# Reading the interface between a minibinder and YafQ

A tyrosine on a helix of the target lay in the middle of the site, with a helix of the binder resting against it. The target was the mRNA interferase YafQ from Chlamydiota, and its partner was a 93-residue minibinder. Every structure and outcome we will discuss was predicted by computation, and none was measured.

The target sequence: MLKPKNTKQFKKDLKKYEHNKLILKELYLVIAYLLNEQVLPNQYRDHALLGNWQGRRECHIKNDTLLIYKLLPEERAIRFERIGSHSEVLNM

The starting binder: MELGIKPTESENNTLITISVTSKDEKEVRKVARKMKKIKDKVDDPPIIISLVFSKLKDGSYQVVIDVLIPKTNNSDAYINLLVGLFDLLFELQ

Folding the sequences together gives this model.
């Protein structure tokens, strides 16, 4: 599996969801797919970001909740950077 | 230490398989004990959890935990188990 890396900001974002069991379930299912290098199911609408976020990817966990991550192919790693609404994570 | 995770989809369930493999038996047995503690905190009897420790043909040791997660059941027990196993997985990296 890929080596997971969590940013400090991702850990802070994640605490906001510690009581949102639906989001946590979907999040950890998505993380399982990403760590195993499996194509995400279409419902997660996984895609590359452009502009200021170039090199990053986003997927839709549930409703308006996004996961922002970066693949680090030379390290065989994945960095989880943000989880939150569009306005929270795309206005970094 | 070699870590693996595999989600397997079915119509009604997702199976999460987590594996830890090493030639160091003590290291794998320590992980197996941590997985057992996480499993034993689950009080909900309908949750299907399989925890298996084995010696492989190449002389390495492996622990595998399989967790069957219903797609429509969002009980706190399943979610807390998943959180606990992922926390362990990230700690081991």

That tyrosine was target Tyr28, and Leu82, Val83 and Phe86 of the binder's second helix gathered around it. The same helix reached target Lys21 at one end and Met1 and Pro4 at the other. The binder's first strand ran past target Met1, Ala32, Tyr33 and Leu35, while its fourth strand and the following loop met target Lys25.

Each trial mutated the best design so far, which we will call the reference, and was compared with it.

## The central helix and the strand beside it

Trial 1 made Val83Arg, and the modelled interface improved. Valine and arginine both lay against target Tyr28, so the contacts alone did not explain the gain. Arginine may have suited the spot because its long side chain can cover an aromatic ring while keeping its charge near water. Arg83 was carried forward.

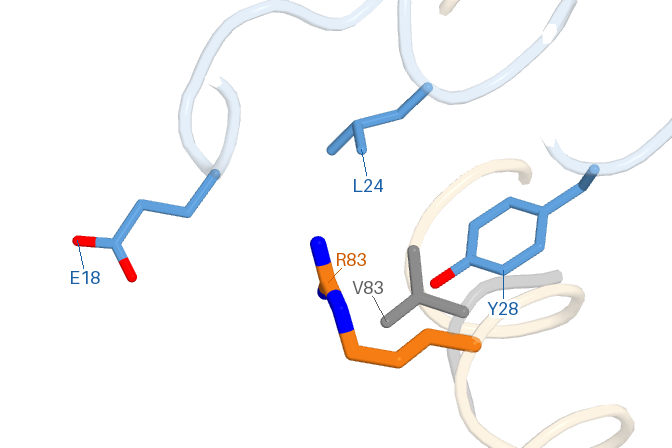
Val83Arg beside target Glu18, Leu24 and Tyr28, with the old side chain in gray, the new one in orange and target residues in blue. These views use one predicted model apiece and draw its polar contacts as dashes; some don't hold up in repeat predictions, and the text doesn't count them.

Trial 2, Lys6Ser + Ile79Asp, ranked far lower and was dropped. Binder position 6, on the first strand, only grazed the target in either form. On the second helix, Ile79 had touched target Lys21, Leu24 and Lys25, and aspartate gave up Lys25. Hydrogen bonds from binder Leu3 to target Met1 and binder Asn74 to target Lys25 also vanished. Placing a charge against leucine was plausibly costly, though the mutations were not tested separately.

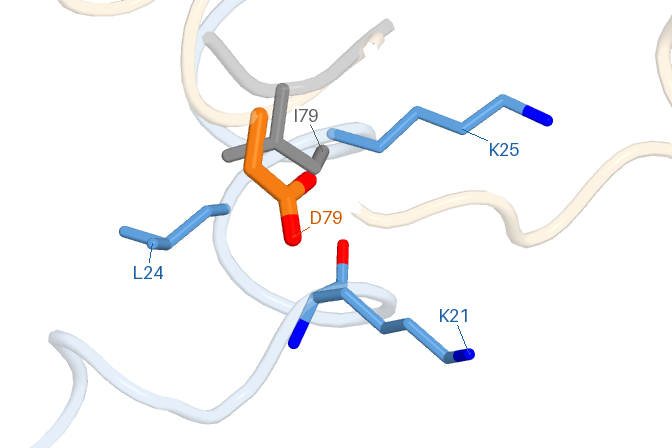
Ile79Asp with target Lys21, Leu24 and Lys25.

With Pro7Ile + Arg83Ile in trial 3, predicted affinity fell, and the reference stayed. On the first strand, Ile7 kept proline's contacts with target Ala32 and Tyr33, adding Leu29 and a backbone hydrogen bond to Gln38. Binder Ile83 still met target Tyr28. These contacts offered no clear reason for the decline, although returning position 83 to a branched, valine-like residue may have undone the earlier gain.

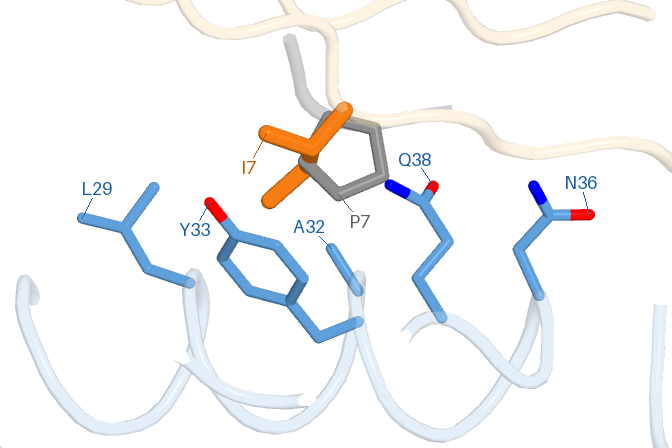
Pro7Ile among target Leu29, Ala32, Tyr33, Asn36 and Gln38.

## The two ends of the binder's second helix

Trial 4, Lys30Glu + Gln93Ala, was predicted to be advantageous, and both mutations entered the reference. Binder position 30, on the first helix, had no lasting contact with the target before or after. At the binder's C-terminus, glutamine had touched target Lys3 and Pro4, whereas alanine touched only Pro4. Trimming a flexible polar side chain may have helped, as might the charge reversal, given a lysine-rich target.

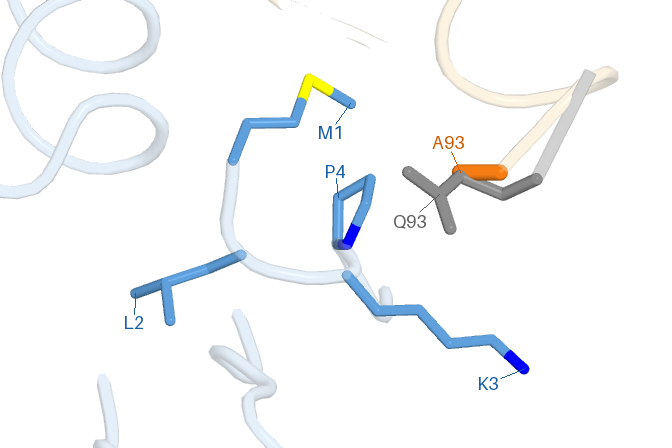
Gln93Ala beside target Met1, Leu2, Lys3 and Pro4.

Asn74Tyr, in trial 5, left the ranking about the same and was not kept. In the loop before the second helix, asparagine had rested against target Leu22. Tyrosine instead met Lys21 and Lys25, with a backbone hydrogen bond to Lys21. Meanwhile, binder Lys71 and Asn73 lost their backbone hydrogen bonds to target Lys25, so gains and losses may have cancelled.

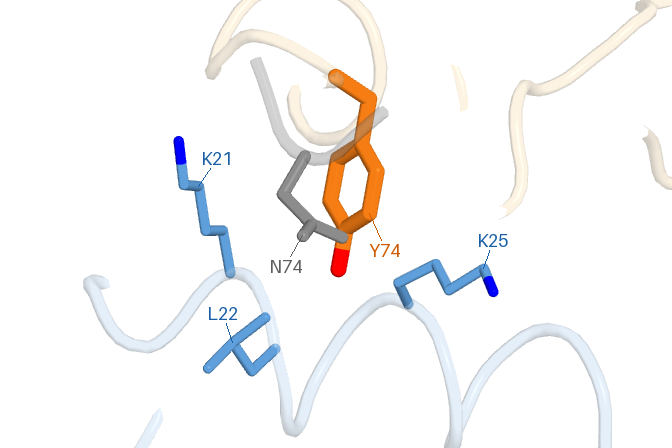
Asn74Tyr with target Lys21, Leu22 and Lys25.

Trial 6 introduced Leu89Phe, and the modelled interface deteriorated sharply. Near the end of the second helix, leucine had touched target Met1, and phenylalanine reached Leu35 as well. Its binder neighbor Phe90, however, lost contact with target Asn6 and Phe80. The larger ring probably crowded that neighbor out of place. Leu89 stayed.

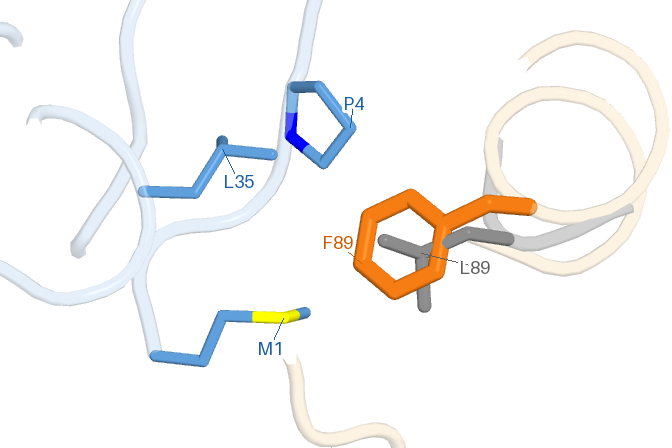
Leu89Phe near target Met1, Pro4 and Leu35.

In trial 7, Ile69Tyr + Tyr78Leu raised predicted affinity and became the reference. On the fourth strand, Ile69 had only brushed target Lys25, whereas tyrosine settled against it. Position 78, on the second helix, kept its contact with that lysine as leucine, while binder Ile16 lost target Leu29. Relocating the aromatic ring may have given the lysine's hydrocarbon stem a better fit, but the credit belonged to the pair.

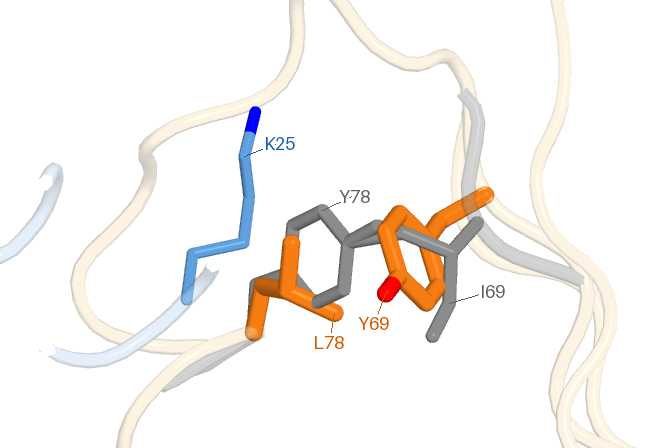
Ile69Tyr + Tyr78Leu around target Lys25.

## The flanks near target Met1 and Lys21

Trial 8, Ile5Trp, was predicted to be severely damaging and was discarded. On the first strand, isoleucine had fitted among target Met1, Ala32 and Leu35. Tryptophan lost Met1, and the backbone hydrogen bond between that residue and binder Leu3 disappeared. Binder Thr14 and Phe90 also lost target Leu29 and Ile31, respectively. Despite new contacts elsewhere, the bulky ring seemed to have displaced the strand.

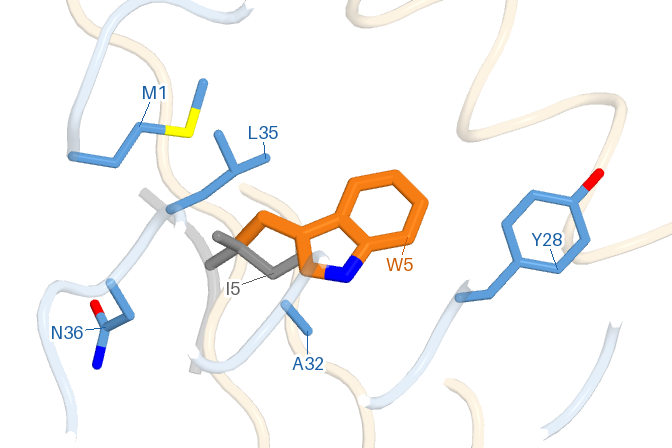
Ile5Trp with target Met1, Tyr28, Ala32, Leu35 and Asn36.

Asp76Leu, in trial 9, was predicted to be tolerated, leaving the reference unchanged. Early in the second helix, aspartate had formed a salt bridge with target Lys21, and leucine leaned on the same residue. Lysine offers both a charged tip and a nonpolar stem, so one interaction may have replaced the other.

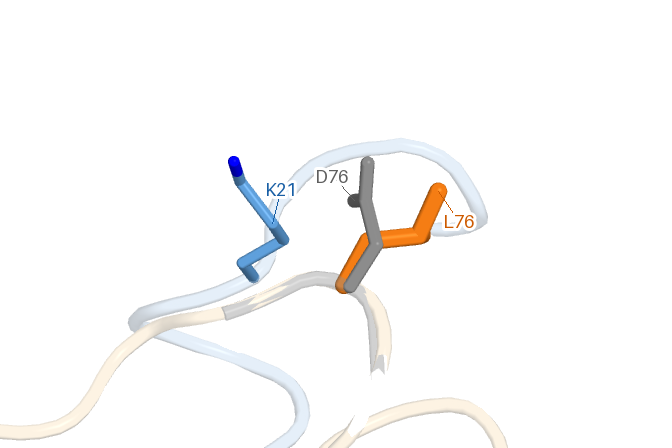
Asp76Leu beside target Lys21.

Trial 10 combined Ile79Tyr + Ala93Gln, ranked lower and was set aside. Binder Tyr79 exchanged target Lys25 for Tyr28. The restored Gln93 touched target Met1, Lys3 and Pro4 and hydrogen-bonded to the Leu2 backbone. Elsewhere, binder Phe90 lost target Phe80, and binder Arg83 lost a hydrogen bond that it made in the reference to the backbone of target Glu18. Either added bulk at 79 or the partial reversal of trial 4 could have been responsible.

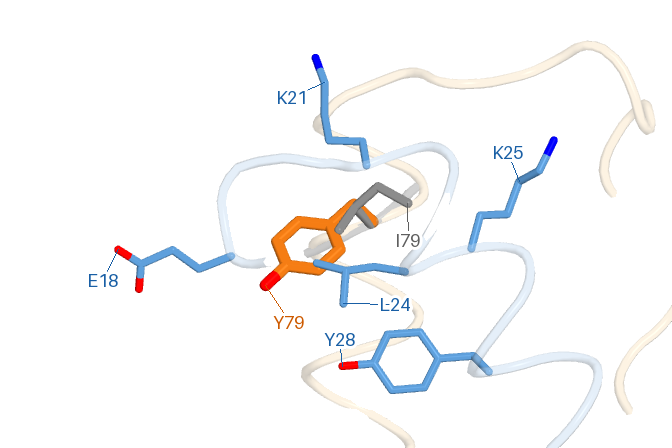
Ile79Tyr among target Glu18, Lys21, Leu24, Lys25 and Tyr28.

## Across the face from target Pro4 to Tyr28

With Arg83Lys + Phe90Gln in trial 11, predicted affinity held roughly steady, and neither mutation was kept. Binder Lys83 stayed against target Tyr28 without bonding to Glu18. Late in the second helix, Phe90 had nestled among target Pro4, Asn6, Ile31 and Phe80. Glutamine retained Pro4 and hydrogen-bonded to its backbone and to Asn6, so polar bonds may have compensated for the lost nonpolar contact.

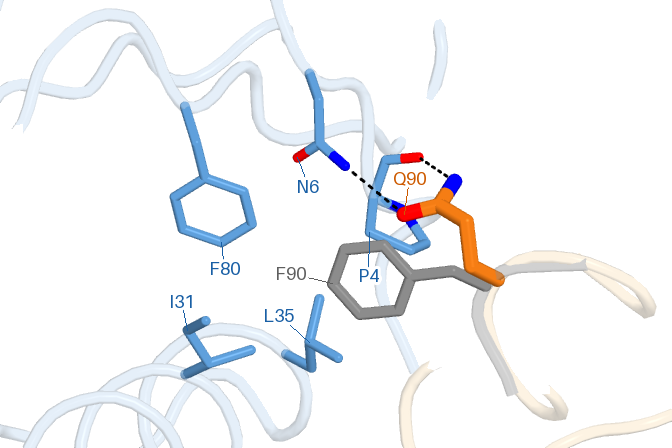
Phe90Gln with target Pro4, Asn6, Ile31, Leu35 and Phe80.

Trial 12 made Pro7Trp + Arg83Gln, and predicted affinity fell steeply, so the reference stood. Binder Trp7 added contact with target Leu29 and a hydrogen bond to Gln38, while binder Gln83 kept target Tyr28 but lost Glu18. Binder Leu3 lost its backbone bond to target Met1, and binder Glu9 and Thr14 no longer rested against target Tyr33 and Leu29. As in trial 8, tryptophan may have unsettled the strand, although removing the charge at 83 could also have mattered.

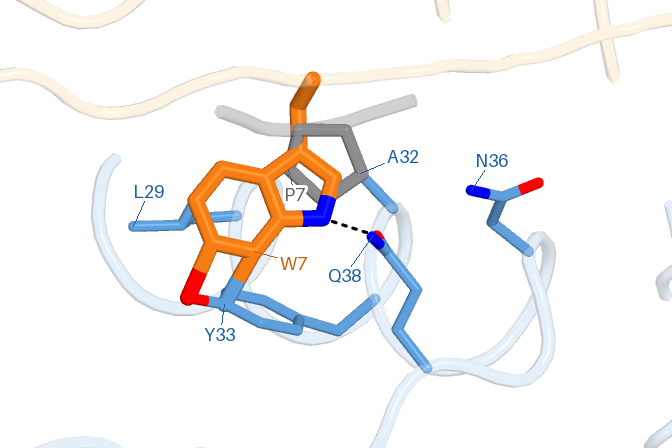
Pro7Trp among target Leu29, Ala32, Tyr33, Asn36 and Gln38.

Trial 13, Arg83Lys + Phe86Tyr, ranked about level with the reference and did not replace it. Binder Tyr86 preserved phenylalanine's contacts with target Tyr28 and Ile31 and added a hydrogen bond to the Tyr28 backbone. Binder Lys83 lost the bond to target Glu18 and only skimmed Tyr28. The mutations may have offset each other, or each may have mattered little.

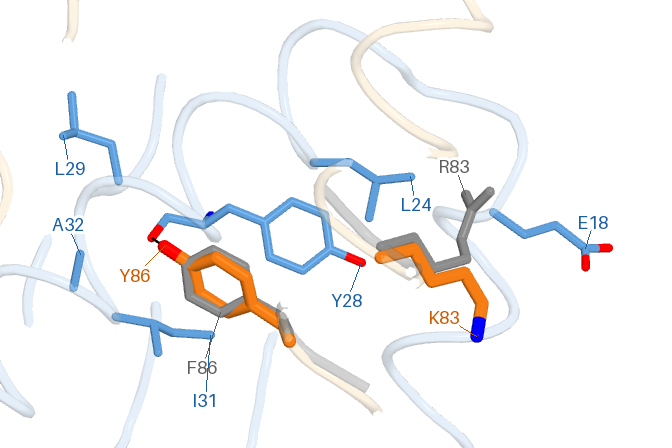
Arg83Lys + Phe86Tyr with target Glu18, Tyr28, Ile31 and their neighbors.

## Along the length of the second helix

After Asp76Tyr + Ile79Trp in trial 14, the modelled interface deteriorated, and the pair was dropped. Binder Tyr76 replaced the salt bridge to target Lys21 with a glancing contact. Binder Trp79 kept target Lys21 and Leu24 but lost Lys25, and binder Arg83 again let go of target Glu18. Since the salt bridge had been replaceable in trial 9, the large ring at 79 was the likelier cause.

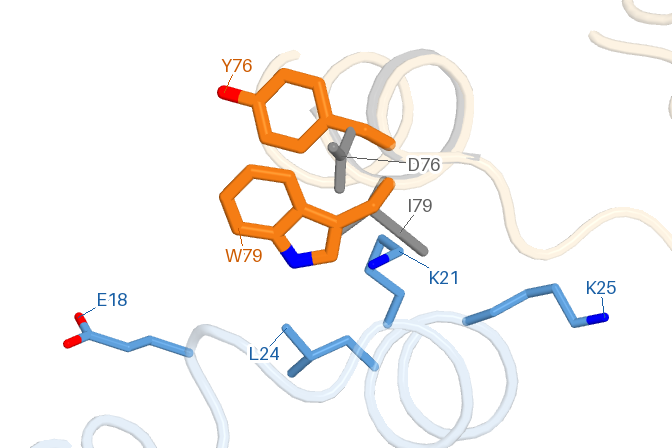
Asp76Tyr + Ile79Trp beside target Glu18, Lys21, Leu24 and Lys25.

Trial 15, Leu89Lys + Phe90Gly, ranked far lower and was rejected. The binder could not be placed reliably on the target, so its new contacts were unknown. In the reference, these positions had covered target Met1, Pro4, Asn6, Ile31 and Phe80. Adding a charge and removing a side chain probably left that largely nonpolar patch poorly matched, and glycine may also have loosened the helix.

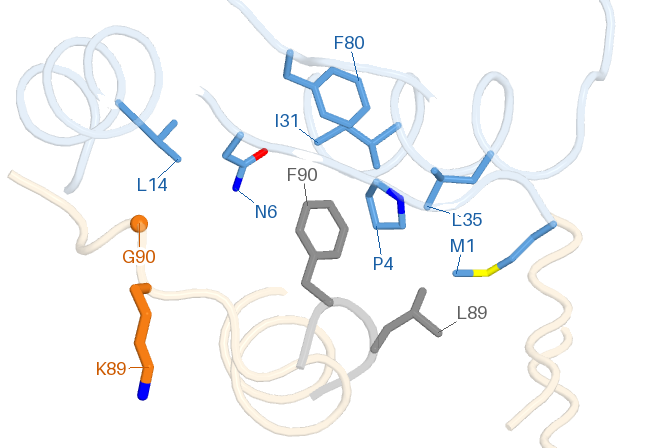
Leu89Lys + Phe90Gly, laid onto the reference's pose, with target Met1, Pro4, Asn6, Ile31, Phe80 and nearby residues.

Trial 16, Asp76Glu + Phe86Tyr, was predicted to be tolerated, and the reference remained. Binder Glu76 kept the negative charge but scarcely reached target Lys21, a reminder that matching charges do not guarantee a salt bridge. Binder Tyr86 again met target Tyr28 and Ile31 and bonded to the Tyr28 backbone, while binder Arg83 slipped off Tyr28. The extra hydrogen bond once more came without a net gain.

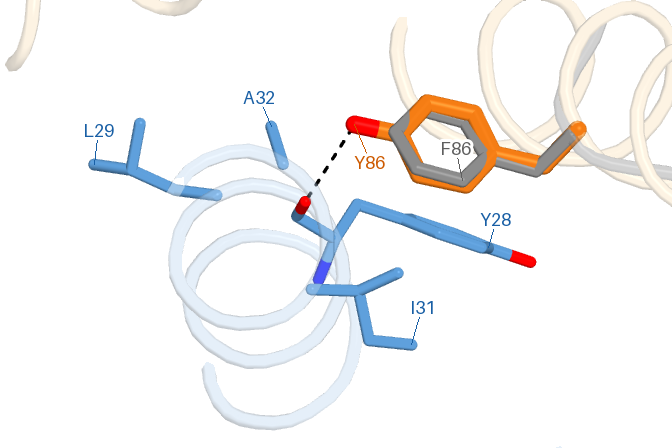
Phe86Tyr with target Tyr28, Leu29, Ile31 and Ala32.

## The interface as a whole

The best design came from trial 7 and carried Lys30Glu + Ile69Tyr + Tyr78Leu + Val83Arg + Gln93Ala. It ranked far higher than the start, and its interface was predicted with confidence.

Its sequence: MELGIKPTESENNTLITISVTSKDEKEVREVARKMKKIKDKVDDPPIIISLVFSKLKDGSYQVVIDVLYPKTNNSDALINLLRGLFDLLFELA

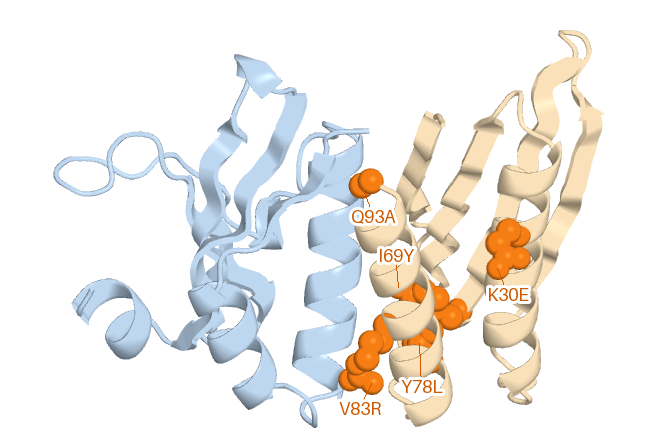
The final complex, with the target in pale blue, the binder in pale orange and side chains that differ from the start as orange spheres.

So what did this target want from a binder? At the center, the predictions favored Leu82, Arg83 and an aromatic residue at 86 around target Tyr28, with Lys83 and Tyr86 tolerated in paired mutations. Around target Lys25, they favored Tyr69 together with Leu78, a compact nonpolar Ile79, and hydrogen bonds from the nearby loop. Binder positions 74 and 76 allowed some variation.

Toward the target's N-terminus, the predictions favored Leu89 beside a residue at 90 that could either fill the space, like phenylalanine, or hydrogen-bond, like glutamine. The small Ala93 was favored alongside Glu30. On the first strand, they favored Ile5 and Pro7, with Leu3 bonded backbone to backbone with target Met1.

The predictions argued most directly against large rings at binder positions 5 and 89. From paired mutations, they also discouraged bulk at 7, aspartate or large rings at 79, and lysine at 89 with glycine at 90. Overall, they favored side chains that fitted their own patch of the target while leaving their neighbors in place.